# Design review: a nanobody against a Clostridium DUF2577 domain-containing protein

Target sequence: MKDPYVELIKLIKDRGADNNPPSIQLGTMVTSTIVKVGDLQIDGDSLFIDEYWKGKLNKGDIVALLAMEDRQTYIILSKVVRM

Starting nanobody: EVQLVESGGGLVQAGDSLRLSCTASGRTISNLIIAWFRQAPGKEREFVSVIIPSAGFTDYADSVRGRFSISADSAKNTVYLQMNSLKPEDTAVYYCAVRALVPVRSTSITDAFLHWGQGTQVTVSS

Predicted starting complex, target first:
């Protein structure tokens, strides 16, 4: 059985290409616990992650991010792979 | 440990509405990604809708967008799927599922859990 949450992330990516601007941002992992979005580094103390991806991300990985309602904390939803 | 209880399924006619409930215990829904999936006979399980309460985020499969609405009630630790304008093709067993959000710096060993409820049947007759 496919992991249904992988299909969810694919759906979010596909939607971003179509009609509505996504709230999902892209970032690059600087370390396993720090991510860069544009010129901003988001410290690991301000990050939550989908438990599936914990321990599976490396420097240079591109990730999908979503801001929490406090706009100071972010969620790493998934690793993103081009193509 | 998270436990999920689904309810609200039933037999209805096309055009009717139903509201499904998914009540969680063991963790607050503010720390979860909660999604609804459905499986019709002979088909693969498909995504319906998702809510991430901590981010105020919701999303829907194209096939239900505009007809279904997902929401959360933190006081009851419950997620709802309001299904309006039901069609016979919405007939399926509906499952809620959760995945936890954890601090990236957590020291705990975390296995990825995809927790499912037992499912609730929705049947839409023409």
């Amino acid at each position: 059985m496919k992991d249904p949450y992988v299909e969810l992330i694919k759906l979010i990516k596909d939607r971003g290409a179509d009609n509505n601007p996504p709230s999902i941002q892209l970032g690059t992992m600087v370390t396993s616990t720090i991510v860069k979005v544009g010129d901003l580094q988001i410290d690991g103390d301000s990050l939550f992650i989908d438990e599936y991806w914990k321990g599976k991300l490396n420097k240079g990985d591109i990730v999908a991010l979503l801001a929490m309602e406090d706009r100071q904390t972010y969620i790493i939803l998934s690793k993103v792979v081009r193509m | 440990e998270v436990q999920l209880v689904e309810s609200g399924g039933g037999l209805v006619q096309a055009g009717d509405s139903l509201r499904l409930s998914c009540t969680a215990s063991g963790r607050t829904i503010s720390n979860l990604i909660i999604a609804w999936f459905r499986q019709a006979p002979g088909k693969e399980r498909e995504f319906v809708s998702v809510i991430i309460p901590s981010a105020g985020f919701t999303d829907y499969a194209d096939s239900v967008r505009g007809r279904f609405s997902i929401s959360a009630d933190s006081a009851k630790n419950t997620v709802y799927l309001q299904m309006n304008s039901l069609k016979p093709e919405d007939t399926a067993v509906y499952y809620c599922a959760v995945r936890a959000l954890v601090p990236v710096r957590s020291t705990s060993i975390t296995d990825a859990f995809l927790h499912w409820g037992q499912g609730t049947q929705v049947t839409v007759s023409s």

The site combined a helical face (Pro4, Tyr5, Leu8, Leu11), a hydrophobic strand surface (Phe48, Leu66, Met68, Ile75) and several acidic residues. The nanobody's framework and CDR2 met the helix, while CDR3 paired its backbone with target Leu47, Ile49 and Glu51. Numbering is sequential along each chain, not an antibody scheme.

All structures and outcomes here were computed, not measured in a laboratory. Each variant was built on and compared with the reference, the best design so far.

## 1. P103T and S108V

In CDR3, Pro103 rested on target Phe48, and Ser108 grazed target Lys54. The pair was predicted to weaken binding and was dropped. No reliable pose emerged, so contacts could not explain the loss.

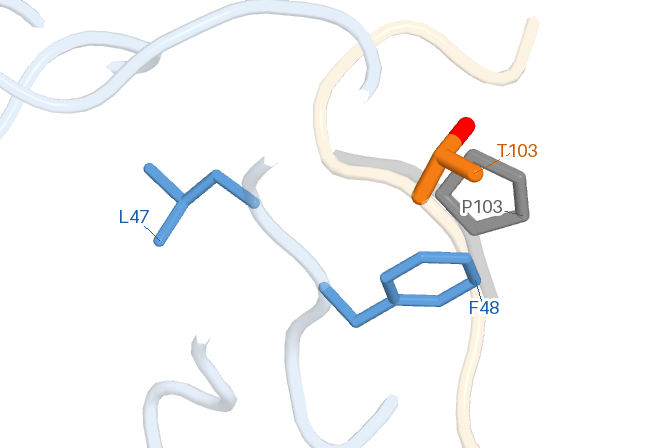
P103T beside target Leu47 and Phe48, with the old side chain gray, the new one orange and the target blue. Each close-up shows one of several predicted models, with close polar atoms joined by dashes; the description keeps to bonds found in a majority of the models.

## 2. S54K and D59E

CDR2 Ser54 touched target Met68 and shared a backbone hydrogen bond with Glu69, while binder Asp59 formed a salt bridge with target Arg15. The variant was predicted to bind worse. Lys54 reached target Phe48, Met68 and Ile75, but the bonds from binder positions 54 and 56 to Glu69 disappeared, and Glu59 only brushed Arg15. The added packing probably did not repay the lost polar contacts.

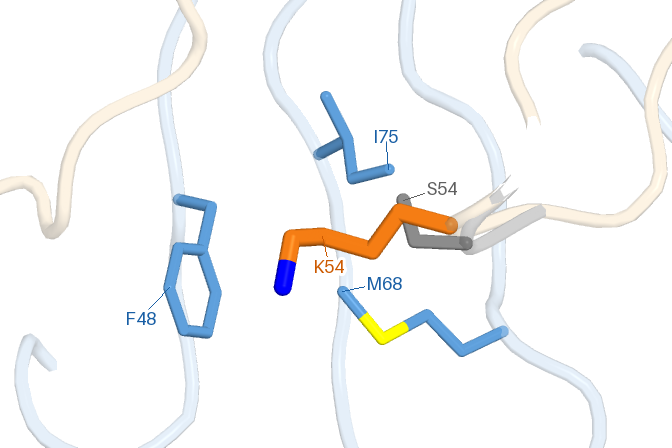
S54K with target Phe48, Met68 and Ile75.

## 3. A97Q and L101K

Binder Ala97 scarcely reached target Tyr5, and Leu101 lay against target Ile75. These substitutions were predicted to destabilize the complex severely, leaving no dependable pose. A charge on a hydrophobic patch may have been costly, as may the larger side chain at 97.

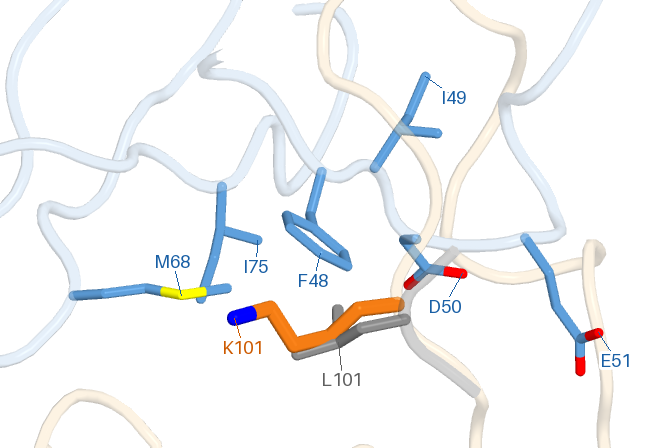
L101K overlaid on the reference pose, near target Phe48, Met68 and Ile75.

## 4. S106R and L114F

Binder Ser106 made a backbone hydrogen bond to target Lys54, and Leu114 covered target Pro4 and Tyr5. Predicted binding fell sharply. The binder could not be placed with confidence, so repulsion from Lys54 and crowding at the helix remained conjectures.

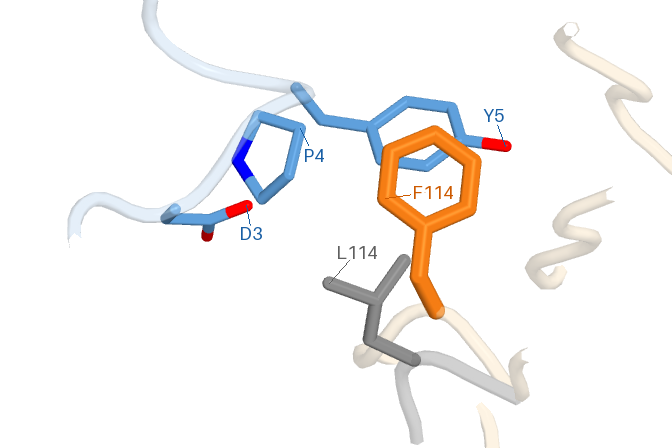
L114F overlaid on the reference pose, near target Asp3, Pro4 and Tyr5.

## 5. L101N and R105K

Binder Leu101 contacted target Ile75, while Arg105 formed salt bridges with target Asp43 and Asp45. The combination was predicted to be strongly deleterious and gave no trustworthy pose. Since lysine preserved the charge at 105, losing the hydrophobic leucine seemed the likelier cause.

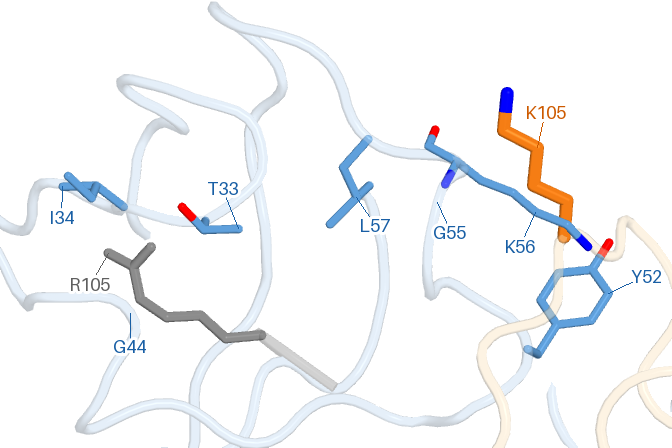
R105K overlaid on the reference pose, near target Thr33, Gly44 and Lys56.

## 6. A35L and P103S

CDR1 Ala35 lightly touched target Tyr5, and CDR3 Pro103 sat on target Phe48. The change was predicted to be neutral, and the reference stayed. Leu35 met target Pro4, and Ser103 kept the Phe48 contact. Binder Glu44 gained a salt bridge to target Lys2, while binder Phe57 left target Ile12. Proline was apparently not essential at 103.

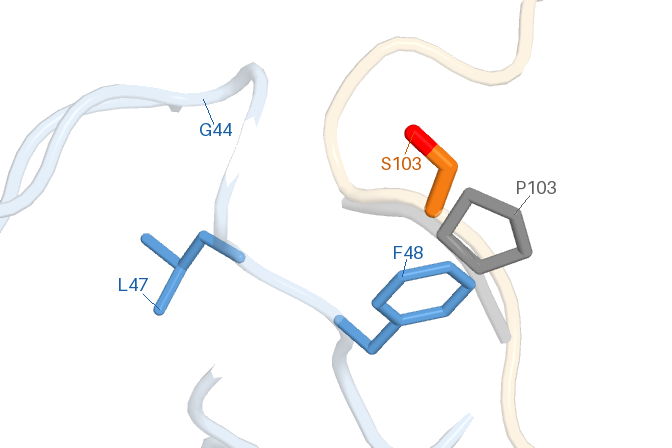
P103S with target Gly44, Leu47 and Phe48.

## 7. A100V and R105D

Binder Ala100 touched target Glu51 and paired with its backbone, while Arg105 bridged target Asp43 and Asp45. Predicted binding was essentially unchanged, so the variant was not kept. Val100 retained the backbone bond, but Asp105 lost both salt bridges. Either those bridges mattered little or the valine offset their loss.

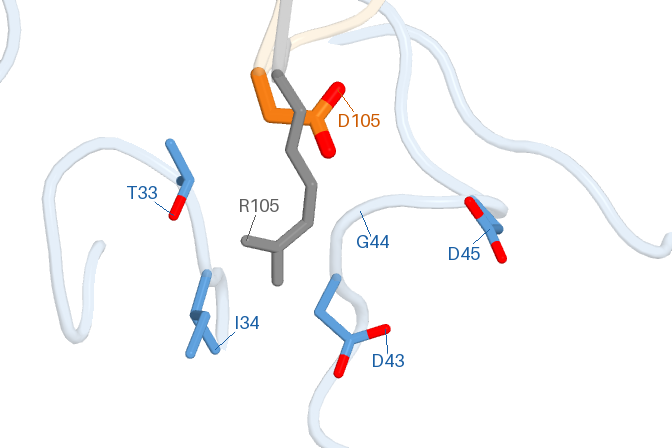
R105D with target Asp43, Gly44 and Asp45.

## 8. A55L and D111N

CDR2 Ala55 leaned on target Leu66, and CDR3 Asp111 skimmed target Glu51. This variant was predicted to bind far worse, with no credible pose. Leucine may have been too large, or the aspartate may have supported the shape of CDR3.

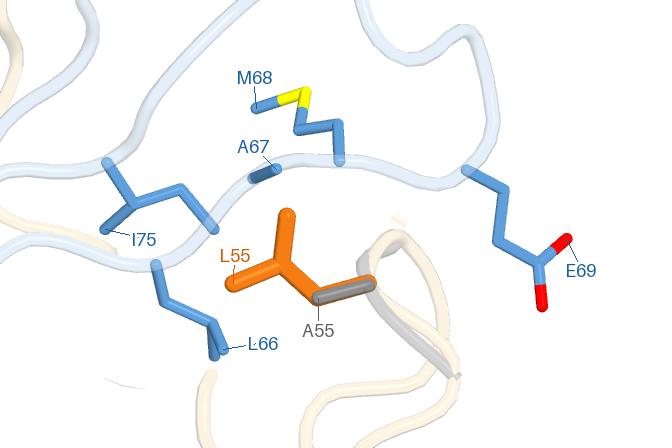
A55L overlaid on the reference pose, near target Leu66, Met68 and Glu69.

## 9. V104I and R105G

Binder Val104 nestled among target Thr33, Gly44, Leu47 and Ile49, next to the salt bridges of Arg105. The pair was predicted to be neutral and was set aside. Ile104 kept most of that packing and the backbone bond to Leu47, whereas Gly105 made no lasting contact. Again, the accompanying substitution could have masked a cost of removing arginine.

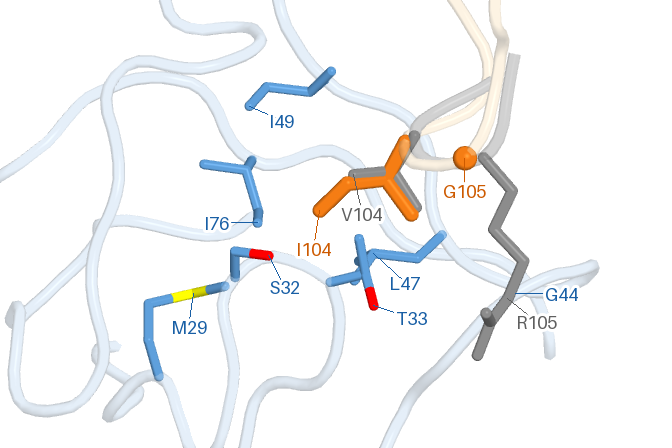
V104I and R105G with target Thr33, Gly44, Leu47 and Ile49.

## 10. S54G and V104F

Binder Ser54 engaged target Met68 and Glu69, and Val104 filled the pocket by target Leu47 and Ile49. A large destabilization of the complex was predicted, and the pose became uncertain. Phenylalanine may have overfilled the pocket, or glycine may have loosened CDR2.

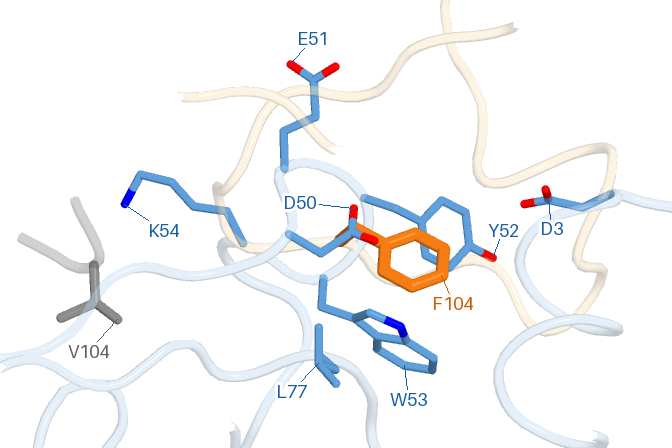
V104F overlaid on the reference pose, near target Asp50, Glu51, Tyr52 and Lys54.

## 11. R99E and S108Y

Binder Arg99 formed salt bridges with target Asp3 and Asp50 and lay against Tyr5, Glu51 and Tyr52. Binder Ser108 hardly met target Lys54. The substitutions were predicted to weaken binding greatly. No reliable pose remained, but placing a glutamate among acidic residues was a plausible cause.

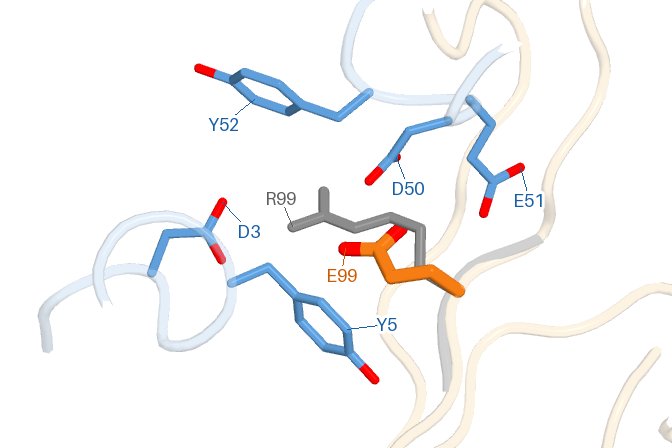
R99E overlaid on the reference pose, near target Asp3, Tyr5 and Asp50.

## 12. L101N and D111N

Binder Leu101 rested on target Ile75, and Asp111 had only marginal contact with target Glu51. Together the asparagines were predicted to be highly deleterious, with no settled pose. Both had appeared in earlier unfavorable pairs, so neither could be singled out.

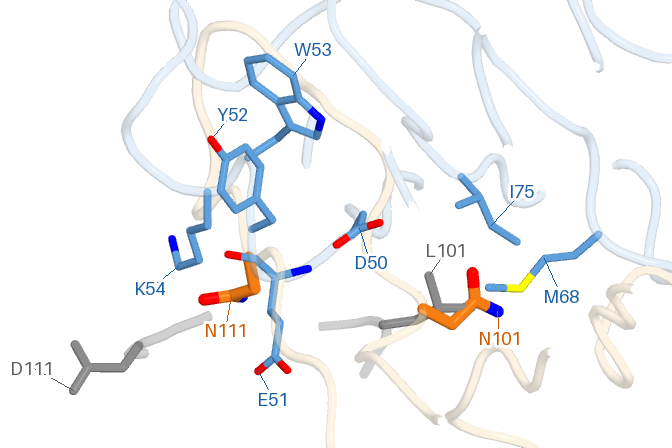
D111N and L101N overlaid on the reference pose, near target Glu51, Met68 and Ile75.

## 13. A100V and V104I

Binder Ala100 lay along target Glu51, and Val104 occupied the pocket of target Thr33, Gly44, Leu47 and Ile49. The variant was predicted to stabilize the complex and became the reference.

Both new residues preserved the packing and backbone pairing, although position 104 lost its bond to target Lys54 and binder Arg99 lost its bridge to target Asp3. Slightly larger, β-branched side chains may have filled space better while favoring an extended strand. Each had been in a neutral pair that removed Arg105, suggesting that the arginine did contribute.

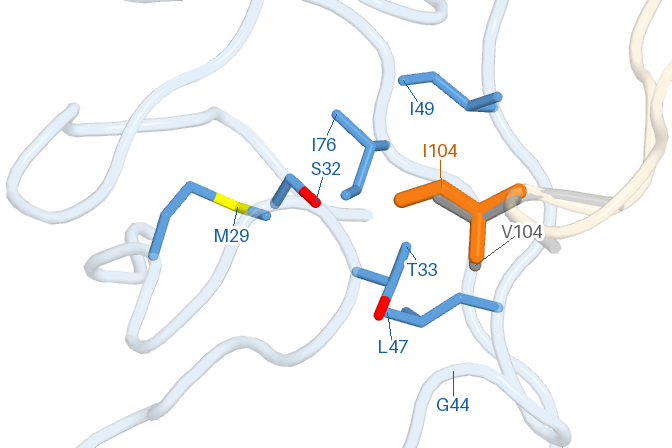
V104I with target Thr33, Gly44, Leu47 and Ile49.

## 14. L101F and P103K

In the new reference, Leu101 touched target Ile75 and Pro103 touched target Phe48. Much weaker binding was predicted. Phe101 spread across target Phe48, Met68 and Ile75, and Lys103 still met Phe48, but binder Arg99 no longer packed against target Asp50. The extra bulk may have disturbed the seating of CDR3 despite the added contacts.

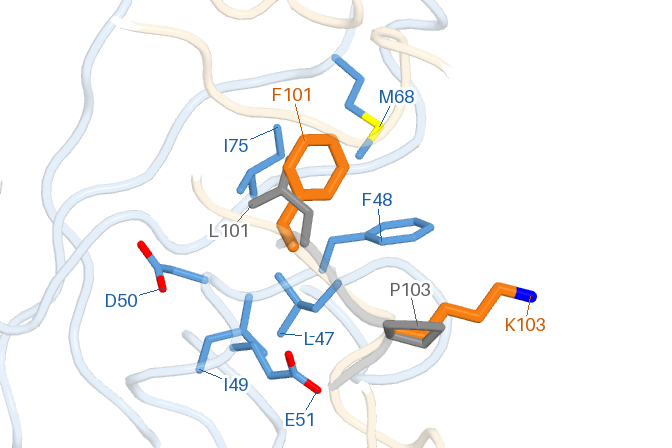
L101F and P103K with target Phe48, Asp50, Met68 and Ile75.

## 15. I34V and A112P

CDR1 Ile34 had no persistent target contact, and CDR3 Ala112 only grazed target Tyr52. The pair was predicted to be beneficial, and both substitutions were carried forward.

Val34 stayed out of the interface, while Pro112 and binder Ile109 settled against target Glu51. Binder Ser106 gained a hydrogen bond to target Lys54, though Trp116 left target Pro4. Proline may have stiffened the loop in a useful shape, but an indirect effect of Val34 could not be excluded.

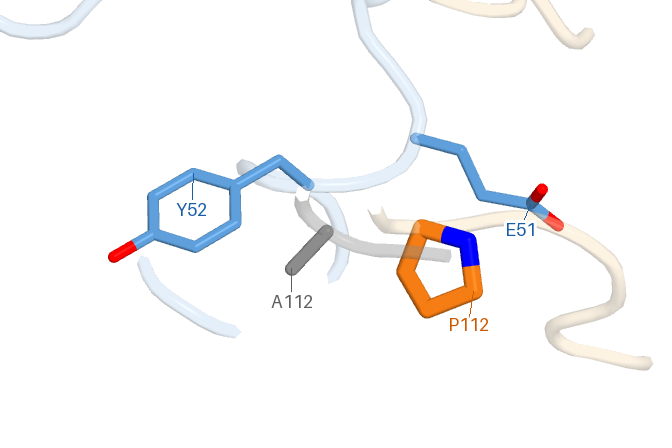
A112P with target Glu51 and Tyr52.

## 16. S106Y and D111H

Binder Ser106 now held target Lys54 through backbone and side-chain hydrogen bonds, and Asp111 made a backbone bond to target Glu51. The variant was predicted to bind far worse and was discarded. Tyr106 kept only the backbone bond, His111 made no steady contact, and binder Ile109 came away from Glu51. This part of the loop probably depended on short polar side chains at one or both positions.

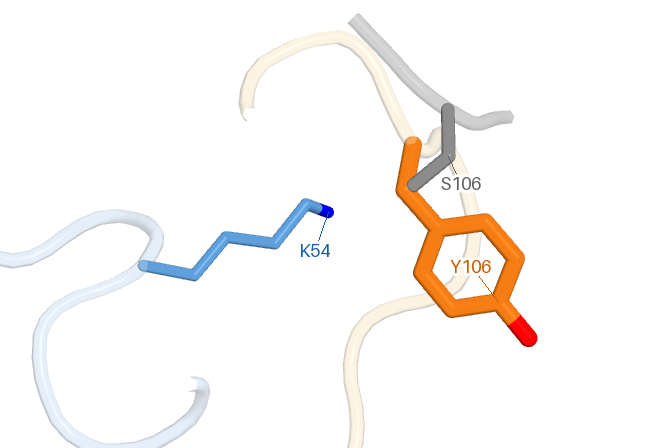
S106Y with target Lys54.

## The final design and what the target favors

The best design was variant 15, which carried I34V, A100V, V104I and A112P. It was predicted to bind far better than the starting nanobody, with a confidently modelled interface.

Final sequence: EVQLVESGGGLVQAGDSLRLSCTASGRTISNLIVAWFRQAPGKEREFVSVIIPSAGFTDYADSVRGRFSISADSAKNTVYLQMNSLKPEDTAVYYCAVRVLVPIRSTSITDPFLHWGQGTQVTVSS

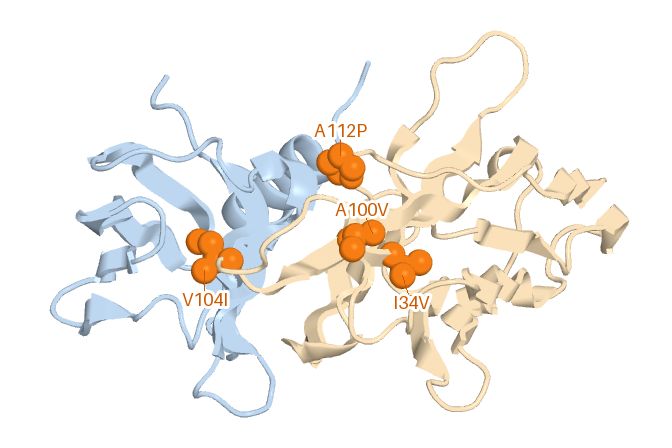
The final complex, with the target pale blue, the binder pale orange and the side chains that differ from the start as orange spheres.

The predictions favored a CDR3 running along target Leu47 to Glu51, held by backbone bonds from binder positions 100, 102 and 104. Moderate aliphatic side chains suited this stretch: valine at 100, leucine at 101 and isoleucine at 104. Arginines flanked it, with Arg99 bridging target Asp3 and Asp50 in the final model and the more replaceable Arg105 bridging target Asp43 and Asp45.

Further along, binder Ser106, Asp111 and Pro112 formed part of a network around target Glu51 and Lys54. Small residues at binder positions 54 and 55 fitted beside target Leu66 to Glu69. Binder Phe37, Phe47 and Phe57 covered the helix but were never varied.

Because substitutions always came in pairs, these preferences remain inferences. The predictions argued against an acid at 99, polar or aromatic residues at 101, bulky residues at 55 or 106, an aromatic ring at 104, and replacing Ser54 or Asp111. They favored small increases in hydrophobic size that left the backbone pairing intact.